# Fitting an antibody to the helices of a phage connector protein

How does an antibody grip a surface where oily side chains lie among charged ones? That was the problem posed by the phage gp6-like head-tail connector protein. The site was mostly helical, mixing leucines, isoleucines and aromatic rings with acids, histidines and arginine.

The target sequence: MIKVLIATSEELCKDVLRVDELVDTPLIRSAMLYAVAYLFEHREEANHHDLKETLYHLLGGLRKEVF

The starting antibody Fv: VH: QVQLVQSGAEVKKPGSSVKVSCKASGGDFDFLEIGWVRQAPGQGLEWVGSVYALYGFTNYARKFQGRVTITADKSSNIAYMELTSLRFEDTAVYYCARHKLFFSSSGSYHFSFAMDVWGQGTTVTVSS VL: QSALTQPPSASGSPGQSVTISCTGTYNDIGYGGFFSWYQQHAGKVPKLMIFEDSKRPSGVPDRFSGSKSGNTASLTVSGLQAEDEADYYCSSHNIATLLSVFGGGTKLTVL

Predicted starting complex, target first:
């Protein structure tokens, strides 16, 4: 259970940041804490829109631009 | 219903170390972030640092960097705070507290943290 | 580096309202910018009164309210009662650094 939540949270953060690997920073740690907690509380929901939007708001300044 | 119970009072000499324990019960320890806060006699609250049990990662206030080590033992549900090279000004009550993550209302897209559950405190006295 | 700044004391008579301020800088508050408030009676452990600037945990009376404007948070205690006499601390948790700080505390006296 928890390992799946961690893996899902990592993939969501990578997707939001547009990166292959997460860098271990306090902000990324904060995002992971939130994502894991959110998925644990809402794991039965079919749509995690609030989760993804919150991650976008948190990490948006770090998001890798692709041109 | 998370409860935090701390180890007993300590009397230490300057230059020595102290290790205070904080046993958690009534919740899932893996999801706990345990913060440490101290209060010198007649003084205010001072944040020392924290540990998130799931990952074991820690955060320390700059003032304590290099002297404090905070750990979590998931097998026993105990968090520890060790403070080294003790000085007279380290005399204080040391609290552990749960650093709880609070979700926002749907559509607000934020979260916050606050310390909602506190241990009873551990008095550490540094005297010669 | 800088702690959150609170007045060292505040006072009011029963039934009045008292507001305690808490001012930080962006560096103290950080990304996310949320304050919490703690009540501590003499000899007791701190108790969370307000989180996320203005939200009350279950069991905290609605006469305790919080607000924020810029880098200044305010705790207002309305309908002041004798049991409100305590020390009050603001705190912020910087979600970009995962560091927390406390204000110096305010001793509230009920006259």
């Amino acid at each position: 259970m928890i390992k799946v939540l961690i893996a899902t949270s990592e993939e969501l953060c990578k997707d939001v940041l547009r990166v292959d690997e997460l860098v271990d920073t306090p902000l990324i740690r904060s995002a992971m804490l939130y994502a894991v907690a959110y998925l644990f509380e809402h794991r039965e929901e079919a749509n995690h829109h609030d989760l993804k939007e919150t991650l976008y708001h948190l990490l948006g300044g770090l998001r890798k631009e692709v041109f | 219903q998370v409860q935090l119970v701390q180890s007993g009072a300590e009397v230490k000499k300057p230059g020595s170390s102290v290790k205070v324990s904080c046993k958690a019960s009534g919740g899932d320890f893996d999801f706990l972030e345990i913060g440490w806060v101290r209060q010198a006699p007649g003084q205010g609250l001072e944040w020392v640092g924290s540990v998130y049990a799931l990952y074991g990662f820690t955060n320390y206030a700059r003032k304590f960097q290099g002297r404090v080590t905070i750990t979590a033992d998931k097998s026993s549900n105990i968090a520890y705070m060790e403070l080294t090279s003790l000085r007279f000004e380290d005399t204080a009550v040391y609290y552990c507290a749960r650093h709880k993550l609070f979700f926002s209302s749907s559509g607000s897209y934020h979260f916050s943290f606050a310390m909602d559950v506190w241990g009873q405190g551990t008095t550490v006295t540094v005297s010669s | 580096q800088s702690a959150l700044t609170q007045p060292p004391s505040a006072s009011g008579s029963p039934g009045q309202s008292v507001t305690i301020s808490c001012t930080g800088t962006y560096n103290d508050i950080g990304y996310g910018g949320f304050f919490s408030w703690y009540q501590q009676h003499a000899g007791k452990v701190p108790k969370l009164m307000i989180f996320e600037d203005s939200k009350r945990p279950s069991g905290v009376p609605d006469r305790f309210s919080g607000s924020k404007s810029g880098n200044t948070a305010s705790l207002t205690v309305s309908g002041l009662q004798a049991e409100d006499e305590a020390d009050y601390y603001c705190s912020s948790h910087n979600i970009a650094t995962l560091l927390s700080v406390f204000g110096g505390g305010t001793k509230l006296t009920v006259l």

Numbering ran sequentially along each chain, without an antibody numbering scheme. All structures and outcomes came from computational prediction, and none was confirmed by experiment. Each step was compared with the parent, the best design up to that point.

## Heavy F31K

We began in CDR-H1, where heavy F31 rested against target I2 and V36. The lysine variant showed far poorer predicted binding and had no reliable pose. A charged side chain probably suited this nonpolar patch badly.

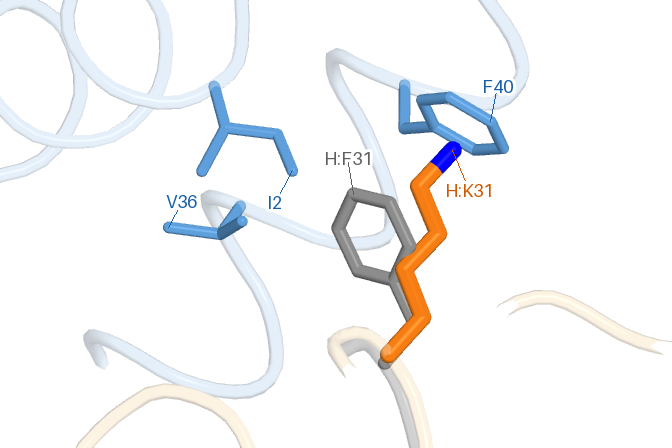
Heavy F31K, overlaid on the parent's pose near target I2, V36 and F40, with the old side chain gray, the new one orange and target residues blue. These views use one predicted model apiece and draw its polar contacts as dashes; some don't hold up in repeat predictions, and the text doesn't count them.

## Heavy Y52R and Y109T

This step replaced two tyrosines. Heavy Y52, in CDR-H2, touched target L33, while heavy Y109, in CDR-H3, hydrogen-bonded to target H49 and lay against D50, E53 and H57.

After both mutations, the binder was predicted to hold on far more loosely than the parent, and its placement became uncertain. Putting charge beside a leucine or removing a broad ring could each have been responsible.

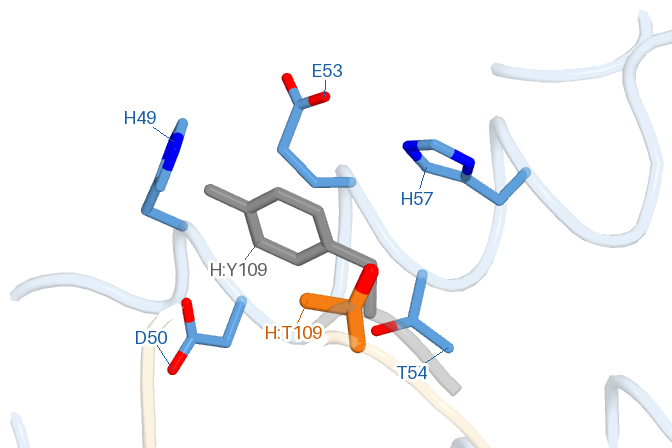
Heavy Y109T, overlaid on the parent's pose, with target H49, D50, E53, T54 and H57.

## Light L98D

In CDR-L3, light L98 nestled against target P26, R29, S30 and L33. With aspartate there, engagement was expected to be severely impaired. No dependable pose emerged. Although the target's arginine was close, any attraction presumably failed to repay the cost of stripping water from a carboxylate.

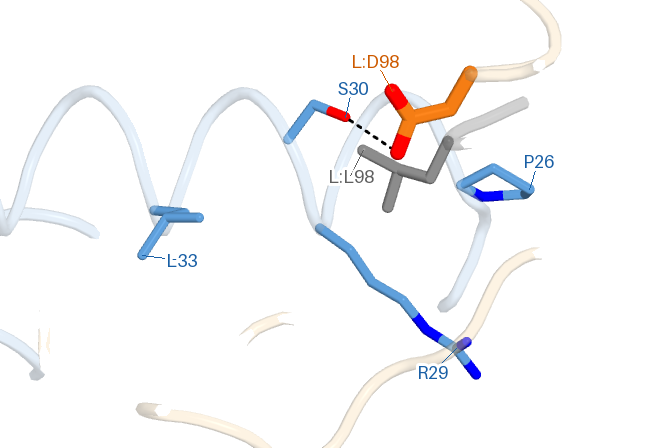
Light L98D beside target P26, R29, S30 and L33.

## Heavy G107Y and F113N

Both positions lay in CDR-H3, where heavy G107 grazed target D50 and heavy F113 brushed target L33. The prediction for the pair was weakened binding.

Neither new residue kept steady contact with the target, although heavy F31 gained target L5. The contacts did not explain the loss; perhaps the glycine or the ring had supported the loop's shape.

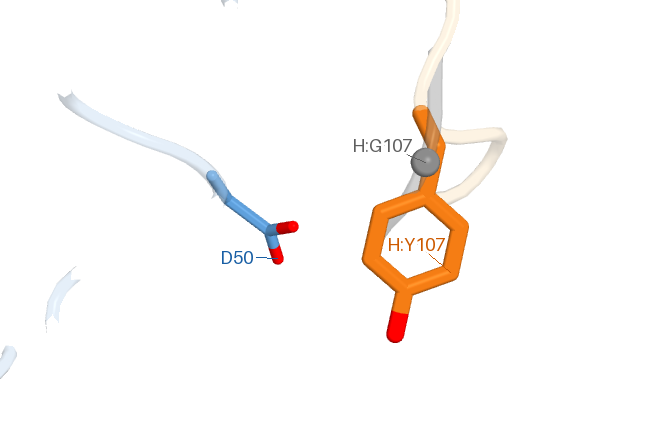
Heavy G107Y with target D50.

## Light L98V

We returned to light L98, beside target P26, R29, S30 and L33, this time with valine. Computed binding was essentially unchanged, and the parent stayed.

Valine retained only target P26. Elsewhere, the heavy T58 backbone gained a hydrogen bond to target R29, and heavy F57 lost target L33. Since a smaller nonpolar residue sufficed, aspartate's problem had probably been its charge.

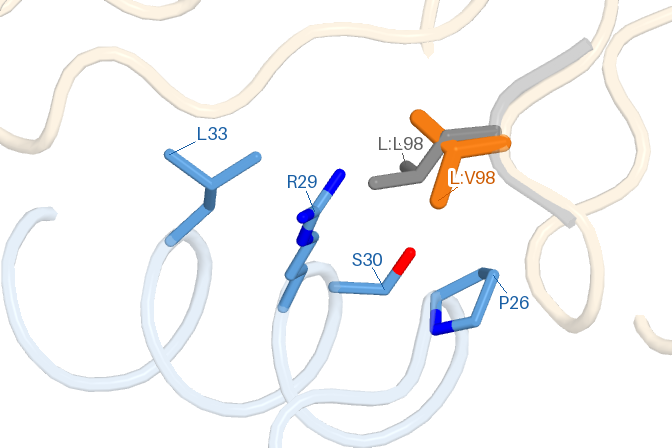
Light L98V beside target P26, R29, S30 and L33.

## Heavy S106N

Heavy S106, in CDR-H3, hydrogen-bonded to target D50. The asparagine variant showed about the same predicted binding and was not kept. It only skimmed that aspartate, suggesting that the bond had been worth little, as often happens where water competes.

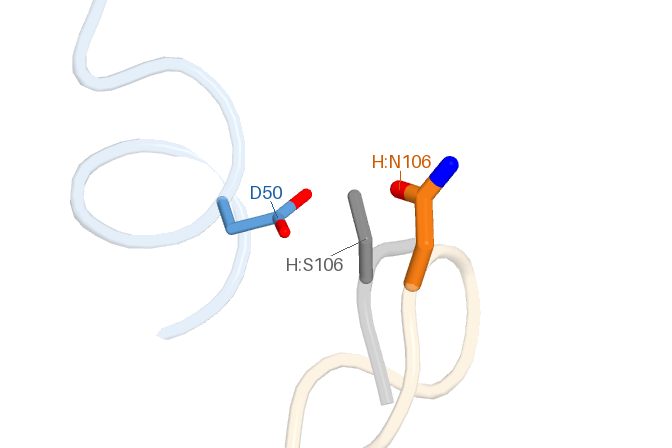
Heavy S106N with target D50.

## Heavy L101A

In the same loop, heavy L101 leaned on target Y34. After it was trimmed to alanine, the binder's modelled grip was far looser, and no pose could be trusted. A methyl group was probably too short to cover the tyrosine ring.

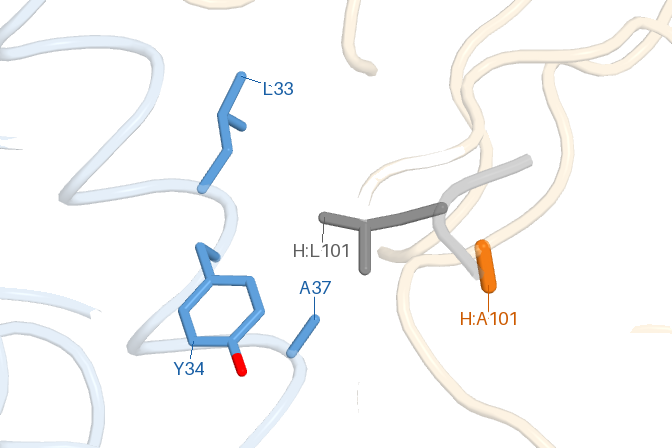
Heavy L101A with target L33, Y34 and A37.

## Heavy S106T and F111R

Heavy S106 bonded to target D50, while heavy F111, also in CDR-H3, sat among target Y34, T54 and L58. With threonine and arginine in their places, engagement was expected to suffer greatly.

The complex had no convincing arrangement. Because heavy position 106 had tolerated asparagine, suspicion fell on arginine's charge in largely nonpolar surroundings, though this step did not isolate it.

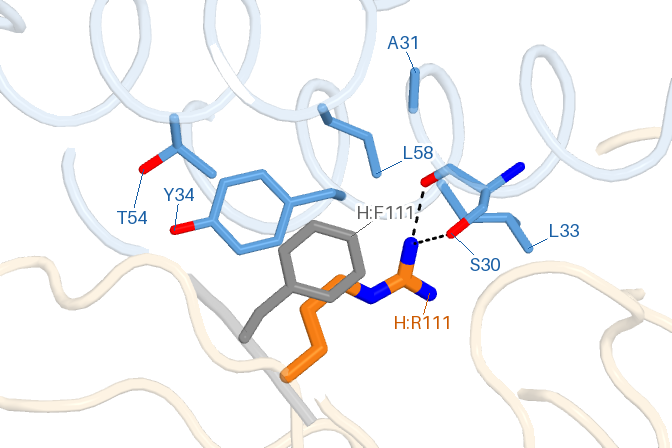
Heavy F111R among target residues including Y34, T54 and L58.

## Heavy F111L

Next, heavy F111 alone was changed, offering leucine to target Y34, T54 and L58. The prediction was weaker binding, again without a reliable pose. Being hydrophobic was apparently insufficient, and the ring's size and flatness likely mattered too.

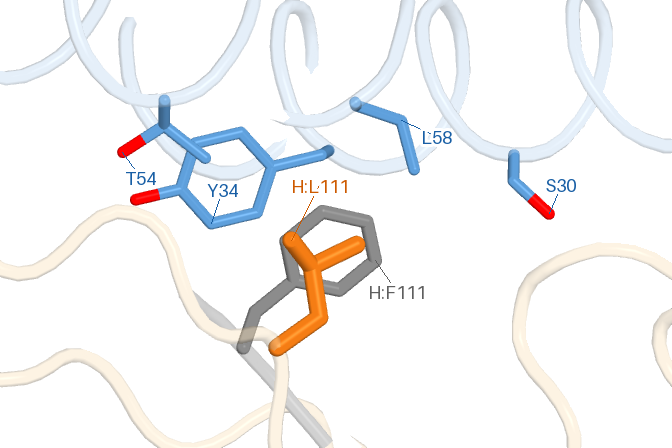
Heavy F111L with target S30, Y34, T54 and L58.

## Heavy F103S

Heavy F103 stretched from CDR-H3 across target Y34, A37, Y38, E41 and H42. Serine brought a large decrease in computed binding. Its contacts could not be established, but so small a residue presumably left that broad surface uncovered. The starting design remained the parent.

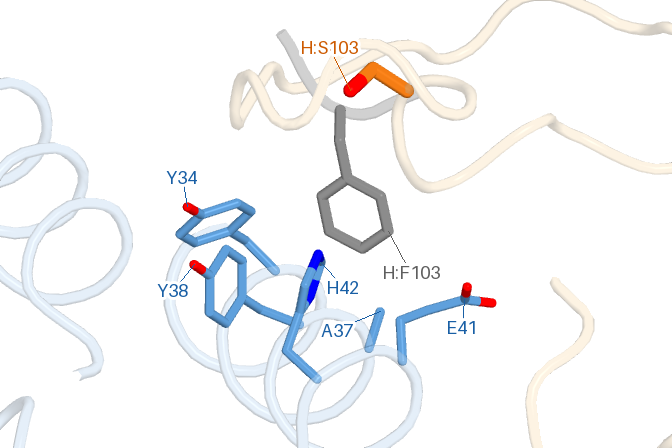
Heavy F103S, overlaid on the parent's pose, with target Y34, A37, Y38, E41 and H42.

## Heavy F57W

In CDR-H2, heavy F57 lay against target R29 and L33. The tryptophan variant showed better predicted binding and became the parent. It kept both contacts and reached target M32, so the larger ring probably buried more of the helix while still lying alongside the arginine.

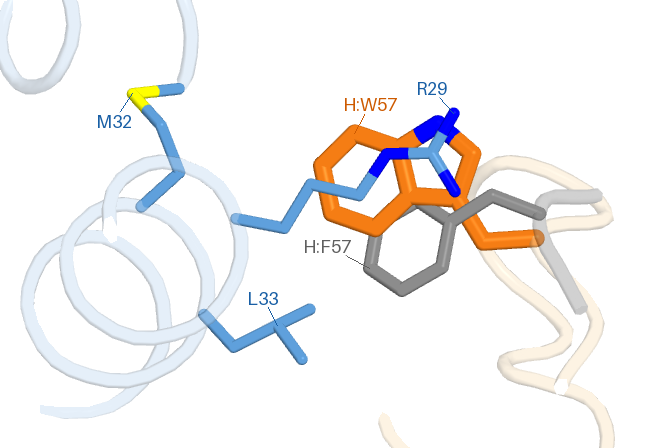
Heavy F57W with target R29, M32 and L33.

## Light G32Y

Light G32, in CDR-L1, had no consistent contact with the target. After mutation to tyrosine, the binder was predicted to hold on more tightly, and the change was carried forward.

The tyrosine pressed against target L58 and hydrogen-bonded to its backbone. That combination apparently outweighed two lost contacts, light Y31 with target L58 and light L98 with target R29.

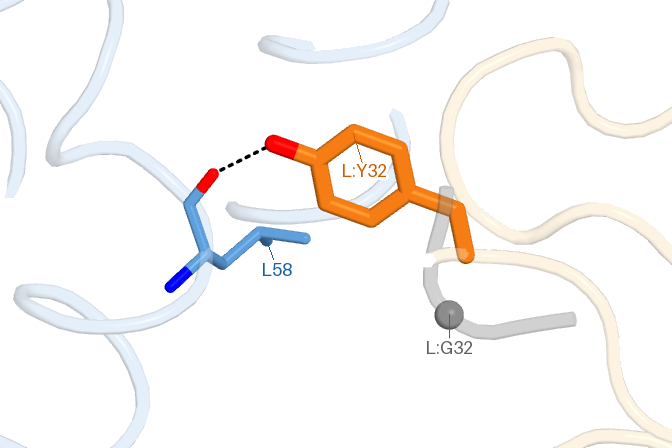
Light G32Y with target L58.

## Heavy F102Y and F113Y

Here two CDR-H3 rings each acquired a hydroxyl. Heavy F102 had made no lasting target contact, and heavy F113 only brushed target L33. With both mutations, engagement was expected to be enhanced, and this design became the parent.

The tyrosines touched no more than their predecessors had. Heavy Y55 gained target L33, light L98 lost it, and heavy L54 lost target I2. These shifts offered no clear explanation, and neither mutation could be credited alone.

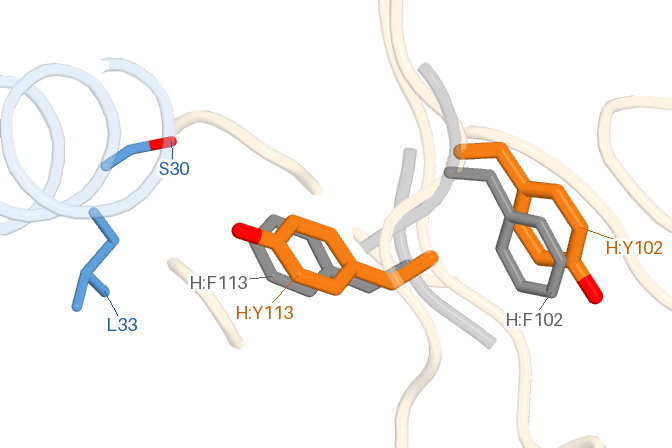
Heavy F113Y and F102Y with target S30 and L33.

## Heavy D28I and F103T

Heavy D28, in CDR-H1, touched target F40, while heavy F103 still covered target Y34, A37, Y38, E41 and H42. For this pair, the prediction was greatly weakened binding, so the parent stood.

Isoleucine kept target F40. Threonine retained target Y34, A37 and Y38 and hydrogen-bonded to E41, but lost H42. Light-chain contacts also shifted. Given the earlier serine result, the missing ring was the likelier cause, though isoleucine may have contributed.

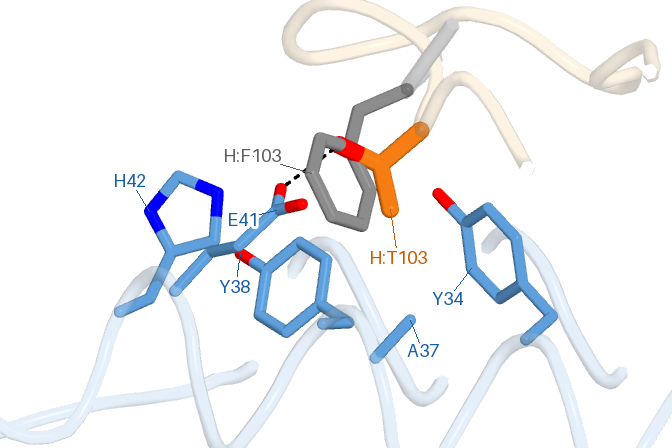
Heavy F103T with target Y34, A37, Y38, E41 and H42.

## Heavy L54V and F111H

In this parent, heavy L54 of CDR-H2 met target V36, and heavy F111 met target Y34, T54 and L58. Together, the mutations produced a large decrease in computed binding and were dropped.

Valine added target I2 and I6, whereas histidine kept only target Y34. The smaller, more polar ring plausibly filled its space poorly, although valine and contact shifts elsewhere could not be excluded.

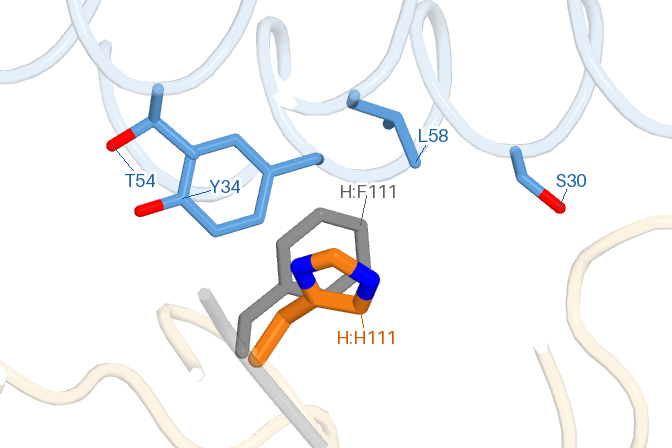
Heavy F111H with target S30, Y34, T54 and L58.

## What this target asked of a binder

The best design carried heavy F57W, F102Y and F113Y, plus light G32Y. Its predicted binding was far better than the starting design's, with moderate confidence in the modelled interface.

Its sequence: VH: QVQLVQSGAEVKKPGSSVKVSCKASGGDFDFLEIGWVRQAPGQGLEWVGSVYALYGWTNYARKFQGRVTITADKSSNIAYMELTSLRFEDTAVYYCARHKLYFSSSGSYHFSYAMDVWGQGTTVTVSS VL: QSALTQPPSASGSPGQSVTISCTGTYNDIGYYGFFSWYQQHAGKVPKLMIFEDSKRPSGVPDRFSGSKSGNTASLTVSGLQAEDEADYYCSSHNIATLLSVFGGGTKLTVL

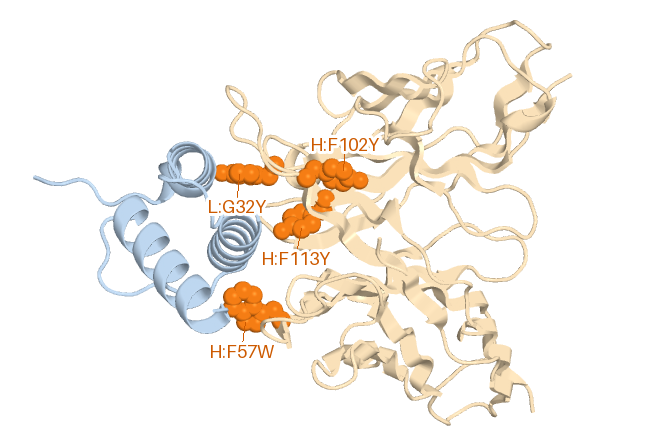
The whole final complex, with the target pale blue, the binder pale orange and side chains differing from the start as orange spheres.

The predictions favored a nonpolar CDR-H3 core around target Y34, with leucine at heavy 101 and phenylalanines at heavy 103 and 111. Around it, they favored heavy F31 against target I2, V36 and F40, tryptophan at heavy 57 against target R29 and L33, and tyrosine at light 32 against target L58. Tyrosines at heavy 102 and 113 helped as a pair, for unclear reasons. There was some latitude at light 98, which accepted valine, and heavy 106, which accepted asparagine.

The predictions argued against placing charge on the nonpolar patches, shrinking the core side chains, or replacing heavy Y52 and Y109, or heavy G107 and F113, as those pairs were tried. Above all, they favored broad rings laid against the target's helices.